# Point mutations in a nanobody directed at YurZ

The binder covered a largely helical surface of YurZ, an alkylhydroperoxidase/carboxymuconolactone decarboxylase family protein from Actinomycetes. Aliphatic side chains made up much of this surface, interspersed with polar and charged residues. All structures and changes in binding described here came from computation, not from experiment.

Target sequence: MSVDDAVAALLESVLPGEAPLAETLMRMHSDVQARSGLDDRTYLLVRIAALVAVDAPASSYVVNLTVADELGITADDVRGVLIALAPLVGSARAFSGAEKALSALATARRL

Starting nanobody (VHH) sequence: QVQLQESGGGLVQAGGSLRLSCAASGSTYITTRIGWYRQAPGKEREFVAAILLLGFIKYADSVKGRFTISRDNAKNTVYLQMNSLKPEDTAVYYCAVKEMDLSGVTYWGQGTQVTVSS

Backbone model:
Amino acid sequence: MSVDDAVAALLESVLPGEAPLAETLMRMHSDVQARSGLDDRTYLLVRIAALVAVDAPASSYVVNLTVADELGITADDVRGVLIALAPLVGSARAFSGAEKALSALATARRL
Amino acid sequence: QVQLQESGGGLVQAGGSLRLSCAASGSTYITTRIGWYRQAPGKEREFVAAILLLGFIKYADSVKGRFTISRDNAKNTVYLQMNSLKPEDTAVYYCAVKEMDLSGVTYWGQGTQVTVSS
Repeated sequence: MSVDDAVAALLESVLPGEAPLAETLMRMHSDVQARSGLDDRTYLLVRIAALVAVDAPASSYVVNLTVADELGITADDVRGVLIALAPLVGSARAFSGAEKALSALATARRL
Repeated sequence: QVQLQESGGGLVQAGGSLRLSCAASGSTYITTRIGWYRQAPGKEREFVAAILLLGFIKYADSVKGRFTISRDNAKNTVYLQMNSLKPEDTAVYYCAVKEMDLSGVTYWGQGTQVTVSS
């Protein structure tokens, strides 16, 4: 699946008014960020770690990394998260996450 | 096409408060950034505050602690509560929206005048 296809699929899943699950999930994201008490950088790095651990689809990385540049999250930050996770998730999951996360960073610059 | 309608501007004395509203309609894609910019006469437009995807909030240093941005998703409306207003806050305030598409286009409202007198 191309990055453009993943973005298109994501957009279809979150159209307002006709997709109660997607609308609910977007509200949960906003509410959770506000209630976490974590600073923005820490919050996003924790979410990236979780995405790697569950081997999330590329679209989940795109959603979470869209704001990376505005929050000062770099490719080096992502690599640091992967290094920290490697003993817990293993090499296959870490490499899968690296590919998806770095691709999502490149996509976010175009968004 | 996204259409933006600002309201709530006006004349207020220094130290006073105003609340700006921006109602958005015609959205096709999810919003990655919605917020406020301002432009004083003879100056360039400057960033004021925004809500980003996933709920992150950013403020310009000049307004931190005095202005609060918030959002009512049910009404598709964003608000800017402006407290402790100063004459230097005098400007036309614009609502701006960016959507998650590959165009990179920012949609702008027509602006609302805020005037802070001494």

Residues are numbered sequentially along each chain, not by an antibody convention. In the starting model, the binder's CDR1 lay against target V14, M26, T66 and E70. CDR2 covered a patch that included target H29, Y43, V63 and V67, and CDR3 reached target L11 and L111. Each variant carried one mutation in the template, meaning the best design up to that point, and was compared with it.

## 1. F56N

Binder F56, in CDR2, rested against target Q33, D40, Y43, V67 and L71. When introduced into this binder, F56N was predicted to impair binding, and the template was kept. The variant could not be placed on the target with confidence, so its contacts were unknown. A small polar amide probably could not replace the broad nonpolar face that the ring presented to target Y43, V67 and L71.

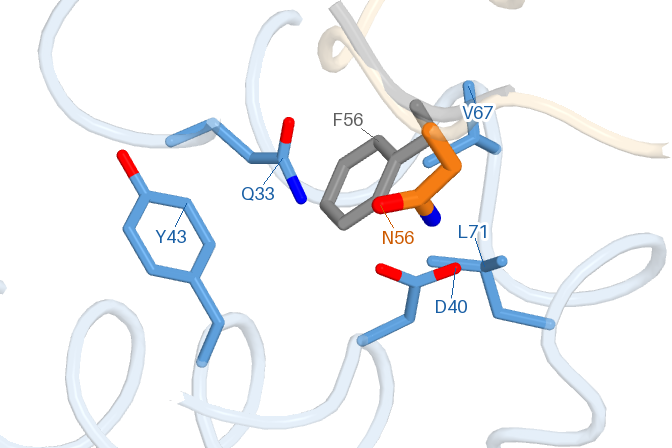
F56N, with the variant laid onto the template's pose, showing the old side chain in gray, the new one in orange and target Q33, D40, Y43, V67 and L71 in blue. Dashes in these pictures mark polar contacts in a single prediction; the text counts only contacts that most of the models share.

## 2. I30W

Binder I30, in CDR1, made nonpolar contact with target V14 and M26. Carrying I30W, the binder was predicted to bind better than the template, and this variant became the new template. Tryptophan kept those partners and also reached target A22 and V63. Elsewhere, binder Y29 came to rest on target R27, and binder L54 on target M26. The large indole probably covered hydrophobic surface that isoleucine had left open.

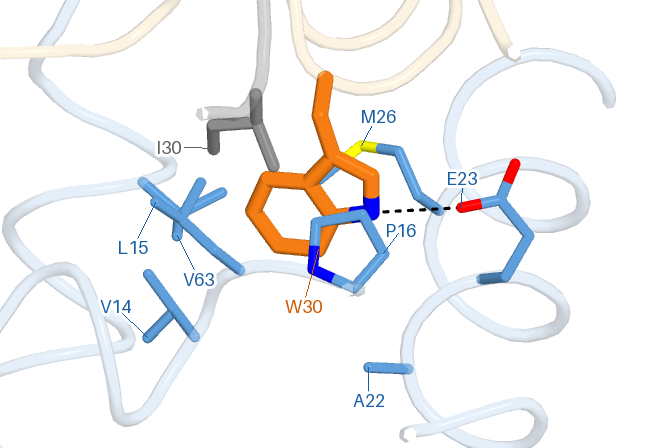
I30W and nearby target residues, including V14, A22, M26 and V63.

## 3. D101K

Binder D101, in CDR3, only grazed target L11, R110 and L111. The predicted effect of D101K on binding was neutral, and the template retained aspartate. Lysine brushed target L11 and L111 and no longer approached R110. Reversing a charge near an arginine can be costly, so the tolerance suggested that this side chain was peripheral and formed no important ion pair.

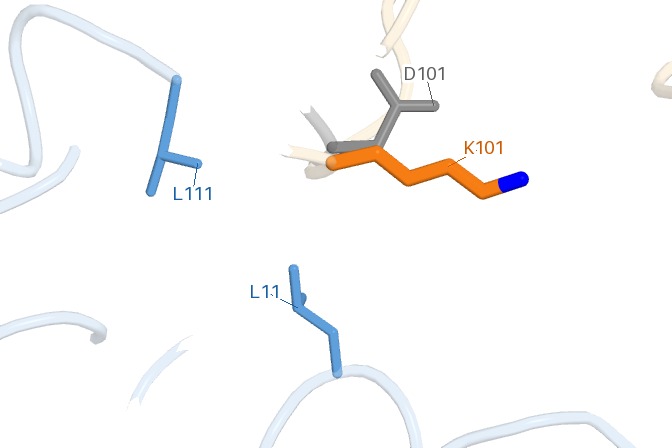
D101K beside target L11 and L111.

## 4. L54T

Binder L54, in CDR2, was nestled among target M26, H29, V63 and N64. According to the prediction, the L54T variant should bind the target far less tightly than the template, so leucine stayed. No reliable model of the complex emerged. Threonine is shorter, branched next to the backbone and partly polar, and it probably could not fill the space between target M26 and V63.

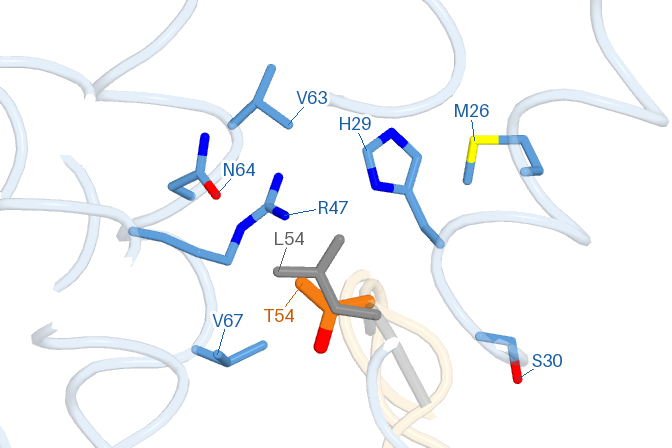
L54T amid target residues including M26, H29, V63 and N64.

## 5. G55L

Binder G55, in CDR2, made only glancing contact with target S30 and Q33. One would expect the G55L variant, compared with the template, to bind much more weakly, and it was set aside. Its position on the target was uncertain, and the sparse contacts of glycine did not explain so large an effect. There may have been no room for a bulky side chain, or the loop may have needed backbone angles that only glycine readily adopts.

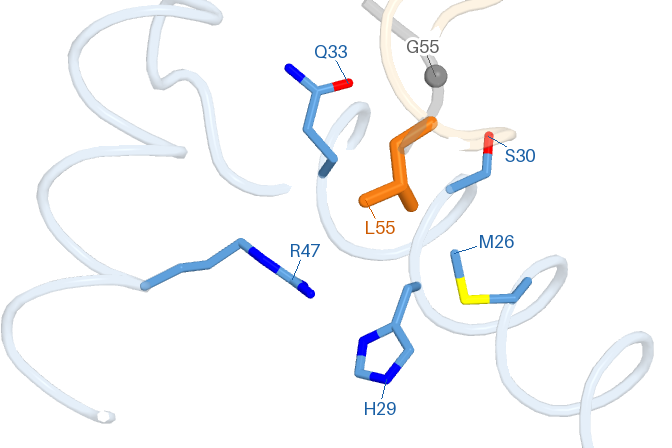
G55L near target M26, H29, S30, Q33 and R47.

## 6. L54G

This mutation removed the side chain of binder L54, which contacted target M26, H29, V63 and N64. Predicted binding worsened greatly with L54G, leaving the template unchanged. As with threonine, no dependable binding geometry was found. Glycine would leave the site empty and could loosen the loop. The two substitutions together suggested that the reach and nonpolar bulk of leucine mattered here.

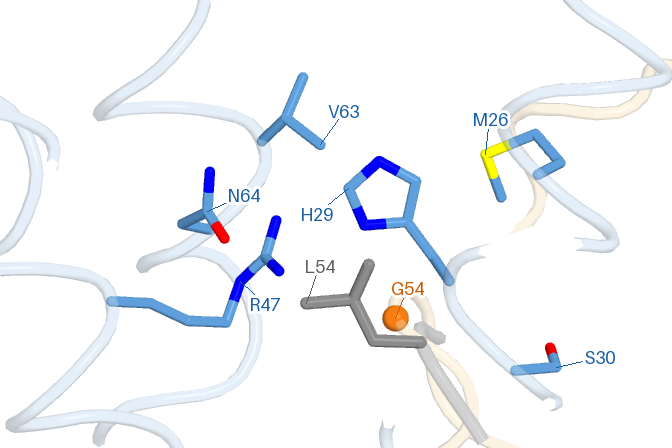
L54G with surrounding target residues, including M26, H29, V63 and N64.

## 7. W30M

Binder W30 spanned target V14, A22, M26 and V63. When introduced into this binder, W30M had essentially no predicted effect on binding, and tryptophan was retained. Methionine contacted only target V14 and M26. However, binder Y29 left target R27 and settled against target V14, A22 and E23. This shift of the neighbouring aromatic ring may have compensated for the smaller side chain.

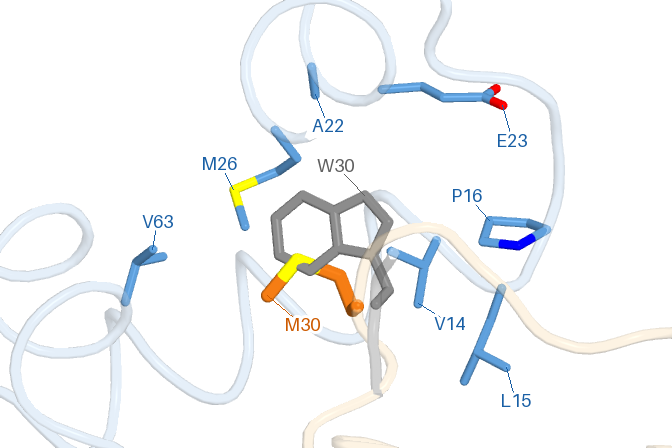
W30M near target V14, A22, E23, M26 and V63.

## 8. M100F

In the current template, binder M100 of CDR3 touched target V63 and L111. Carrying M100F, the binder was computed to bind more tightly, and the mutation joined I30W in the template. Phenylalanine kept target L111, gave up V63 and engaged L10, L11 and T66. Binder W30 also gained a hydrogen bond to the backbone of target A22. The rigid ring probably fitted this leucine-rich site better than flexible methionine, and may have helped to seat CDR1.

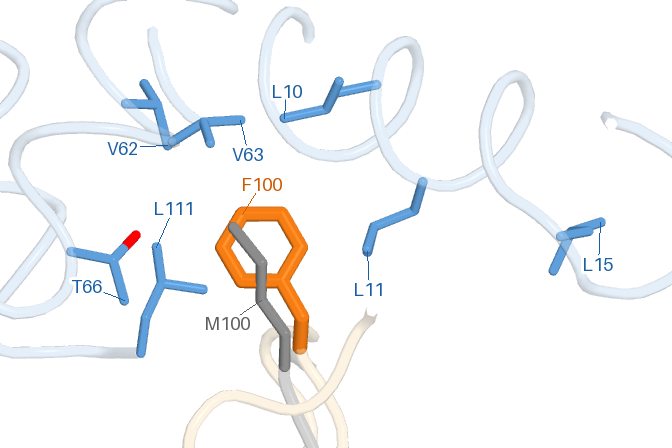
M100F among target residues including L10, L11, V63, T66 and L111.

## 9. S27G

Binder S27, in CDR1, formed a hydrogen bond with target E23. The computed effect of S27G on binding was negative, so serine was kept. Glycine made no lasting contact with the target. Binder Y29 also lost its contact with target R27, and binder W30 its hydrogen bond to target A22. The serine hydroxyl may therefore have tethered the loop, with glycine both removing that tether and adding flexibility.

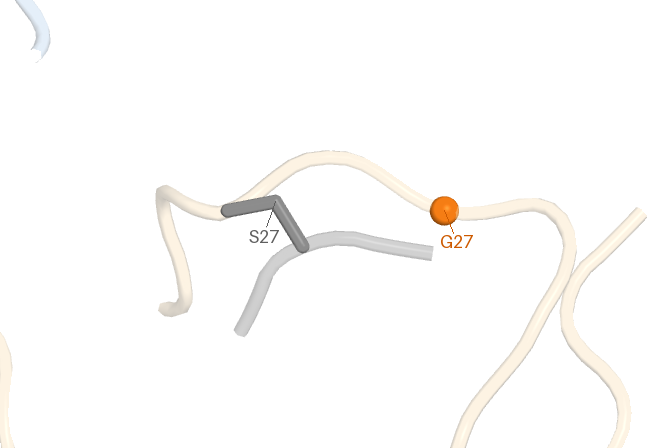
S27G, with the template binder laid onto the variant's pose and no target residue close enough to be drawn.

## 10. K98S

Binder K98, in CDR3, formed a hydrogen bond with the backbone of L111, the last residue of the target chain. By prediction, the K98S variant should bind far less tightly than the template, and it was not carried forward. Serine had no persistent partner on the target, and binder W30 lost both its hydrogen bond to target A22 and its contact with target V63. Serine was probably too short to reach the chain end, where lysine's positive charge may also have been favorable.

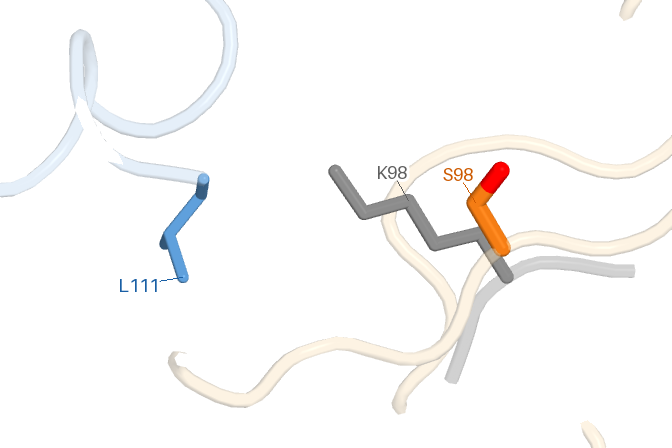
K98S and target L111.

## 11. F100L

The ring of binder F100 lay against target L10, L11, T66 and L111. One would expect the F100L variant to bind more weakly than the template, which therefore kept phenylalanine. Leucine held on to target L10 alone, and binder W30 again lost its hydrogen bond to target A22 and its contact with target V63. Since methionine had also fared less well, hydrophobicity alone seemed insufficient. The size and flat shape of the ring probably contributed.

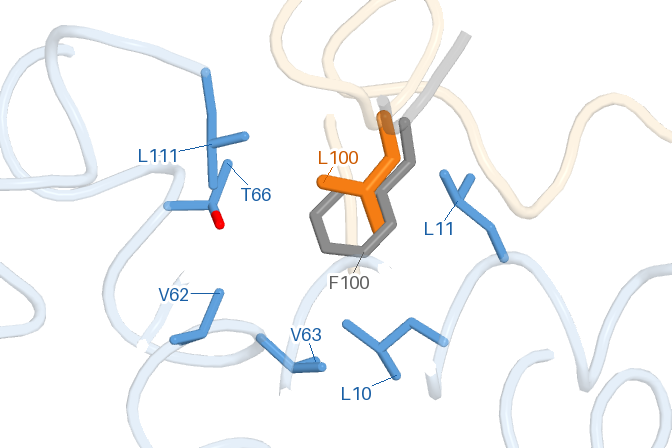
F100L alongside target L10, L11, V62, V63, T66 and L111.

## 12. G55L

G55L was next made in the template containing F100, where binder G55 still lay just within reach of target S30 and Q33. Modelled binding worsened sharply, and glycine remained. Once more the complex could not be modelled reliably. The change in CDR3 had not made leucine acceptable, which suggested a constraint local to CDR2, although crowding and backbone strain could not be told apart.

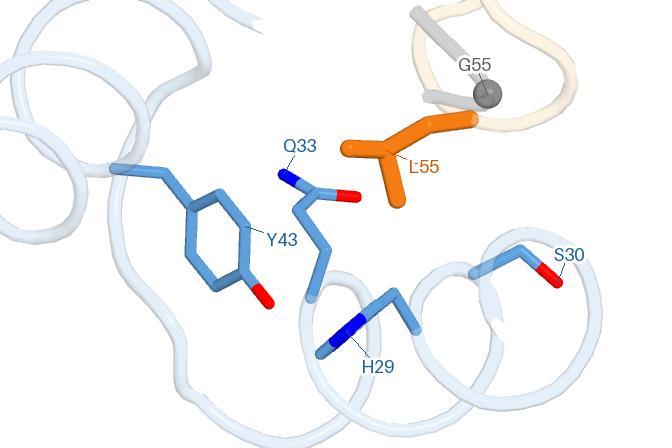
G55L near target H29, S30, Q33 and Y43.

## 13. W30V

Binder W30 now contacted target V14, A22, M26 and V63 and was hydrogen-bonded to the A22 backbone. When introduced into this binder, W30V was predicted to impair binding severely, and the template stood. Valine touched only target V14 and M26, and the hydrogen bond between binder S27 and target E23 disappeared. Valine has neither the reach of the indole nor its hydrogen-bond donor, and the loop probably sat less securely as a result.

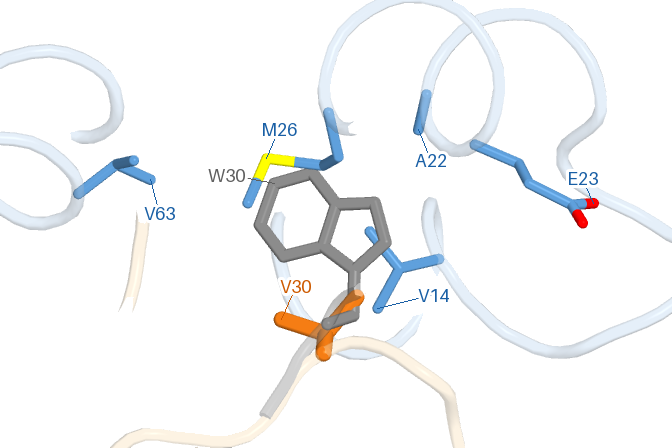
W30V facing target V14, A22, E23, M26 and V63.

## 14. W30M

W30M was revisited in the F100 template, in which binder W30 covered target V14, A22, M26 and V63 and bonded to the A22 backbone. Carrying W30M, the binder was predicted to bind worse, so tryptophan stayed. Methionine again touched only target V14 and M26, but this time binder Y29 gained no compensating contacts. Tryptophan also had a hydrogen bond to lose that it had lacked in variant 7. Either difference could explain why a previously neutral mutation now carried a cost.

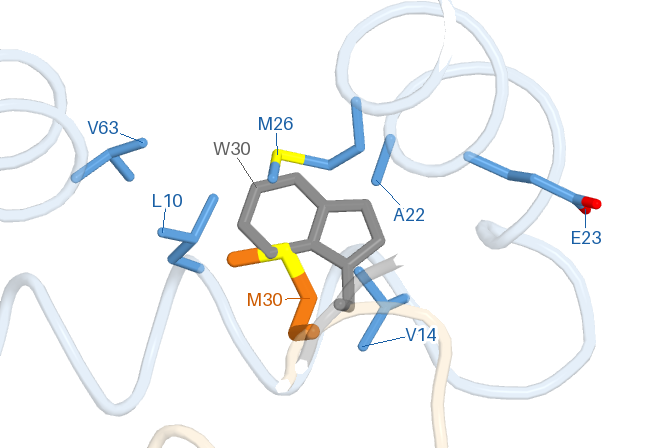
W30M with target L10, V14, A22, E23, M26 and V63.

## 15. F56S

Binder F56 still occupied the site formed by target Q33, D40, Y43, V67 and L71. The predicted effect of F56S on binding was strongly negative, and the mutation was discarded. The modelling did not settle on a trustworthy complex. Together with F56N, this suggested that small polar side chains could not substitute for the ring, even though target Q33 and D40 offered possible hydrogen-bonding partners.

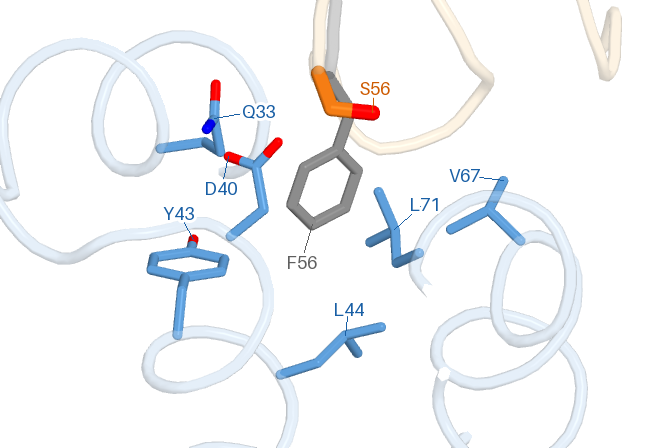
F56S, with the variant laid onto the template's pose, near target Q33, D40, Y43, L44, V67 and L71.

## 16. F100N

This mutation replaced binder F100, which contacted target L10, L11, T66 and L111. The calculations indicated that the F100N variant should bind far less tightly than the template, and phenylalanine was retained. Unlike the leucine variant, it yielded no credible bound arrangement. Asparagine would both underfill the site and place an amide among leucines, whose side chains cannot satisfy its hydrogen bonds. That combination probably explained the larger penalty.

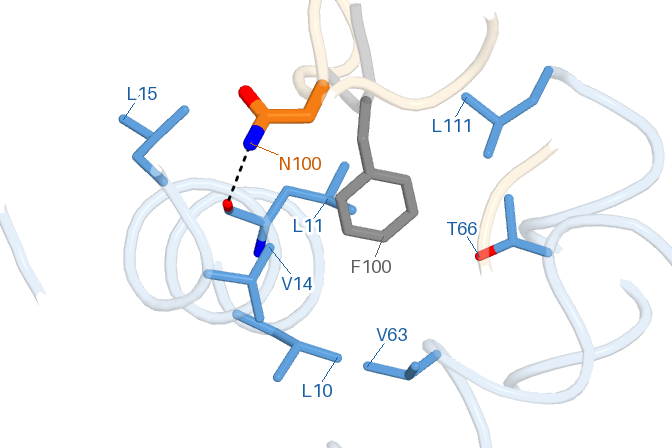
F100N among target residues including L10, L11, T66 and L111.

## 17. L53S

Binder L53, in CDR2, sat against target M26, V63 and T66. One would expect the L53S variant to bind far more weakly than the template, and it was not adopted. Its contacts could not be assigned because its placement was unreliable. Target M26 and V63 were also partners of binder W30 and L54, so a small hydroxyl-bearing residue probably opened a gap in a shared hydrophobic cluster.

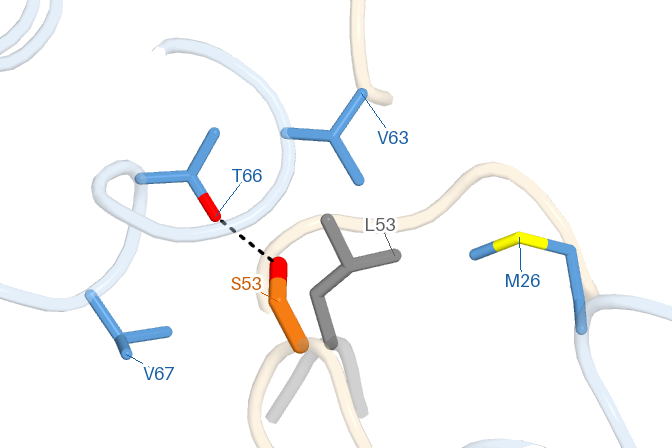
L53S next to target M26, V63, T66 and V67.

## 18. L102F

Binder L102, in CDR3, leaned on target V7, R110 and L111. Predicted binding improved with L102F, and the variant became the template. Phenylalanine preserved those contacts and extended to target L11 and T107. The larger ring probably bridged the helices near the two ends of the target chain more completely, adding nonpolar contact beside binder F100.

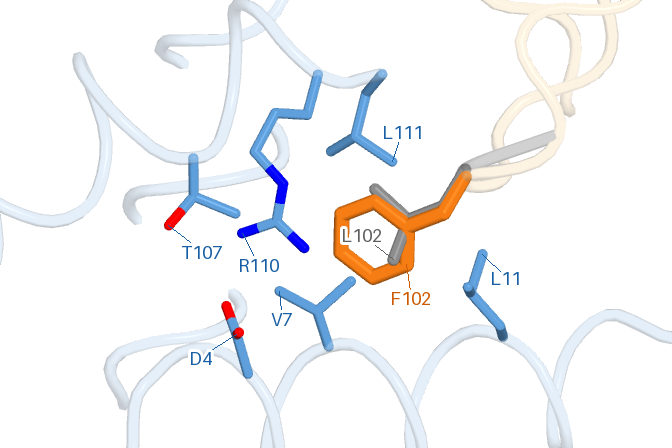
L102F with target D4, V7, L11, T107, R110 and L111.

## The resulting design

The best design overall combined I30W, M100F and L102F. It was predicted to bind far better than the starting nanobody, and its interface was modelled with confidence.

Final sequence: QVQLQESGGGLVQAGGSLRLSCAASGSTYWTTRIGWYRQAPGKEREFVAAILLLGFIKYADSVKGRFTISRDNAKNTVYLQMNSLKPEDTAVYYCAVKEFDFSGVTYWGQGTQVTVSS

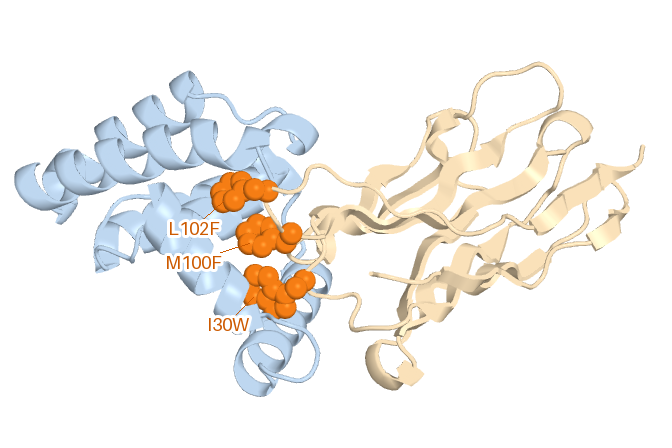
The whole final complex, with the target in pale blue, the binder in pale orange and the side chains that differ from the start as orange spheres.

## What the predictions favor on this target

The predictions favored large aromatic side chains in CDR1 and CDR3. Tryptophan at binder position 30 covered target L10, V14, A22, M26 and V63 in the final model and hydrogen-bonded to the A22 backbone. Phenylalanines at binder positions 100 and 102 shared target L11 and L111, with the former also reaching L10 and T66 and the latter V7, T107 and R110.

In CDR2, they favored keeping leucines at binder positions 53 and 54 against target M26 and V63, glycine at 55, and phenylalanine at 56 against target Y43, V67 and L71. Larger aromatic replacements were not tried in this loop.

Among the polar contacts, they favored a hydroxyl at binder position 27 for target E23 and a long, positively charged donor at 98 for the target L111 backbone. Binder R33 and K58 formed salt bridges with target E70, and framework R71 hydrogen-bonded to target S30, but these were never mutated and their contributions remained untested. Binder position 101 tolerated a charge reversal.

The predictions argued against small or polar residues at binder positions 53, 54, 56 and 100, a bulky residue at 55, and shortening the side chains at 27 and 98. They also disfavored valine at 30 and leucine at 100, and tolerated methionine at 30 only before F100 was introduced. Overall, they favored nonpolar side chains large enough to fill each site, supported by well-placed hydrogen bonds.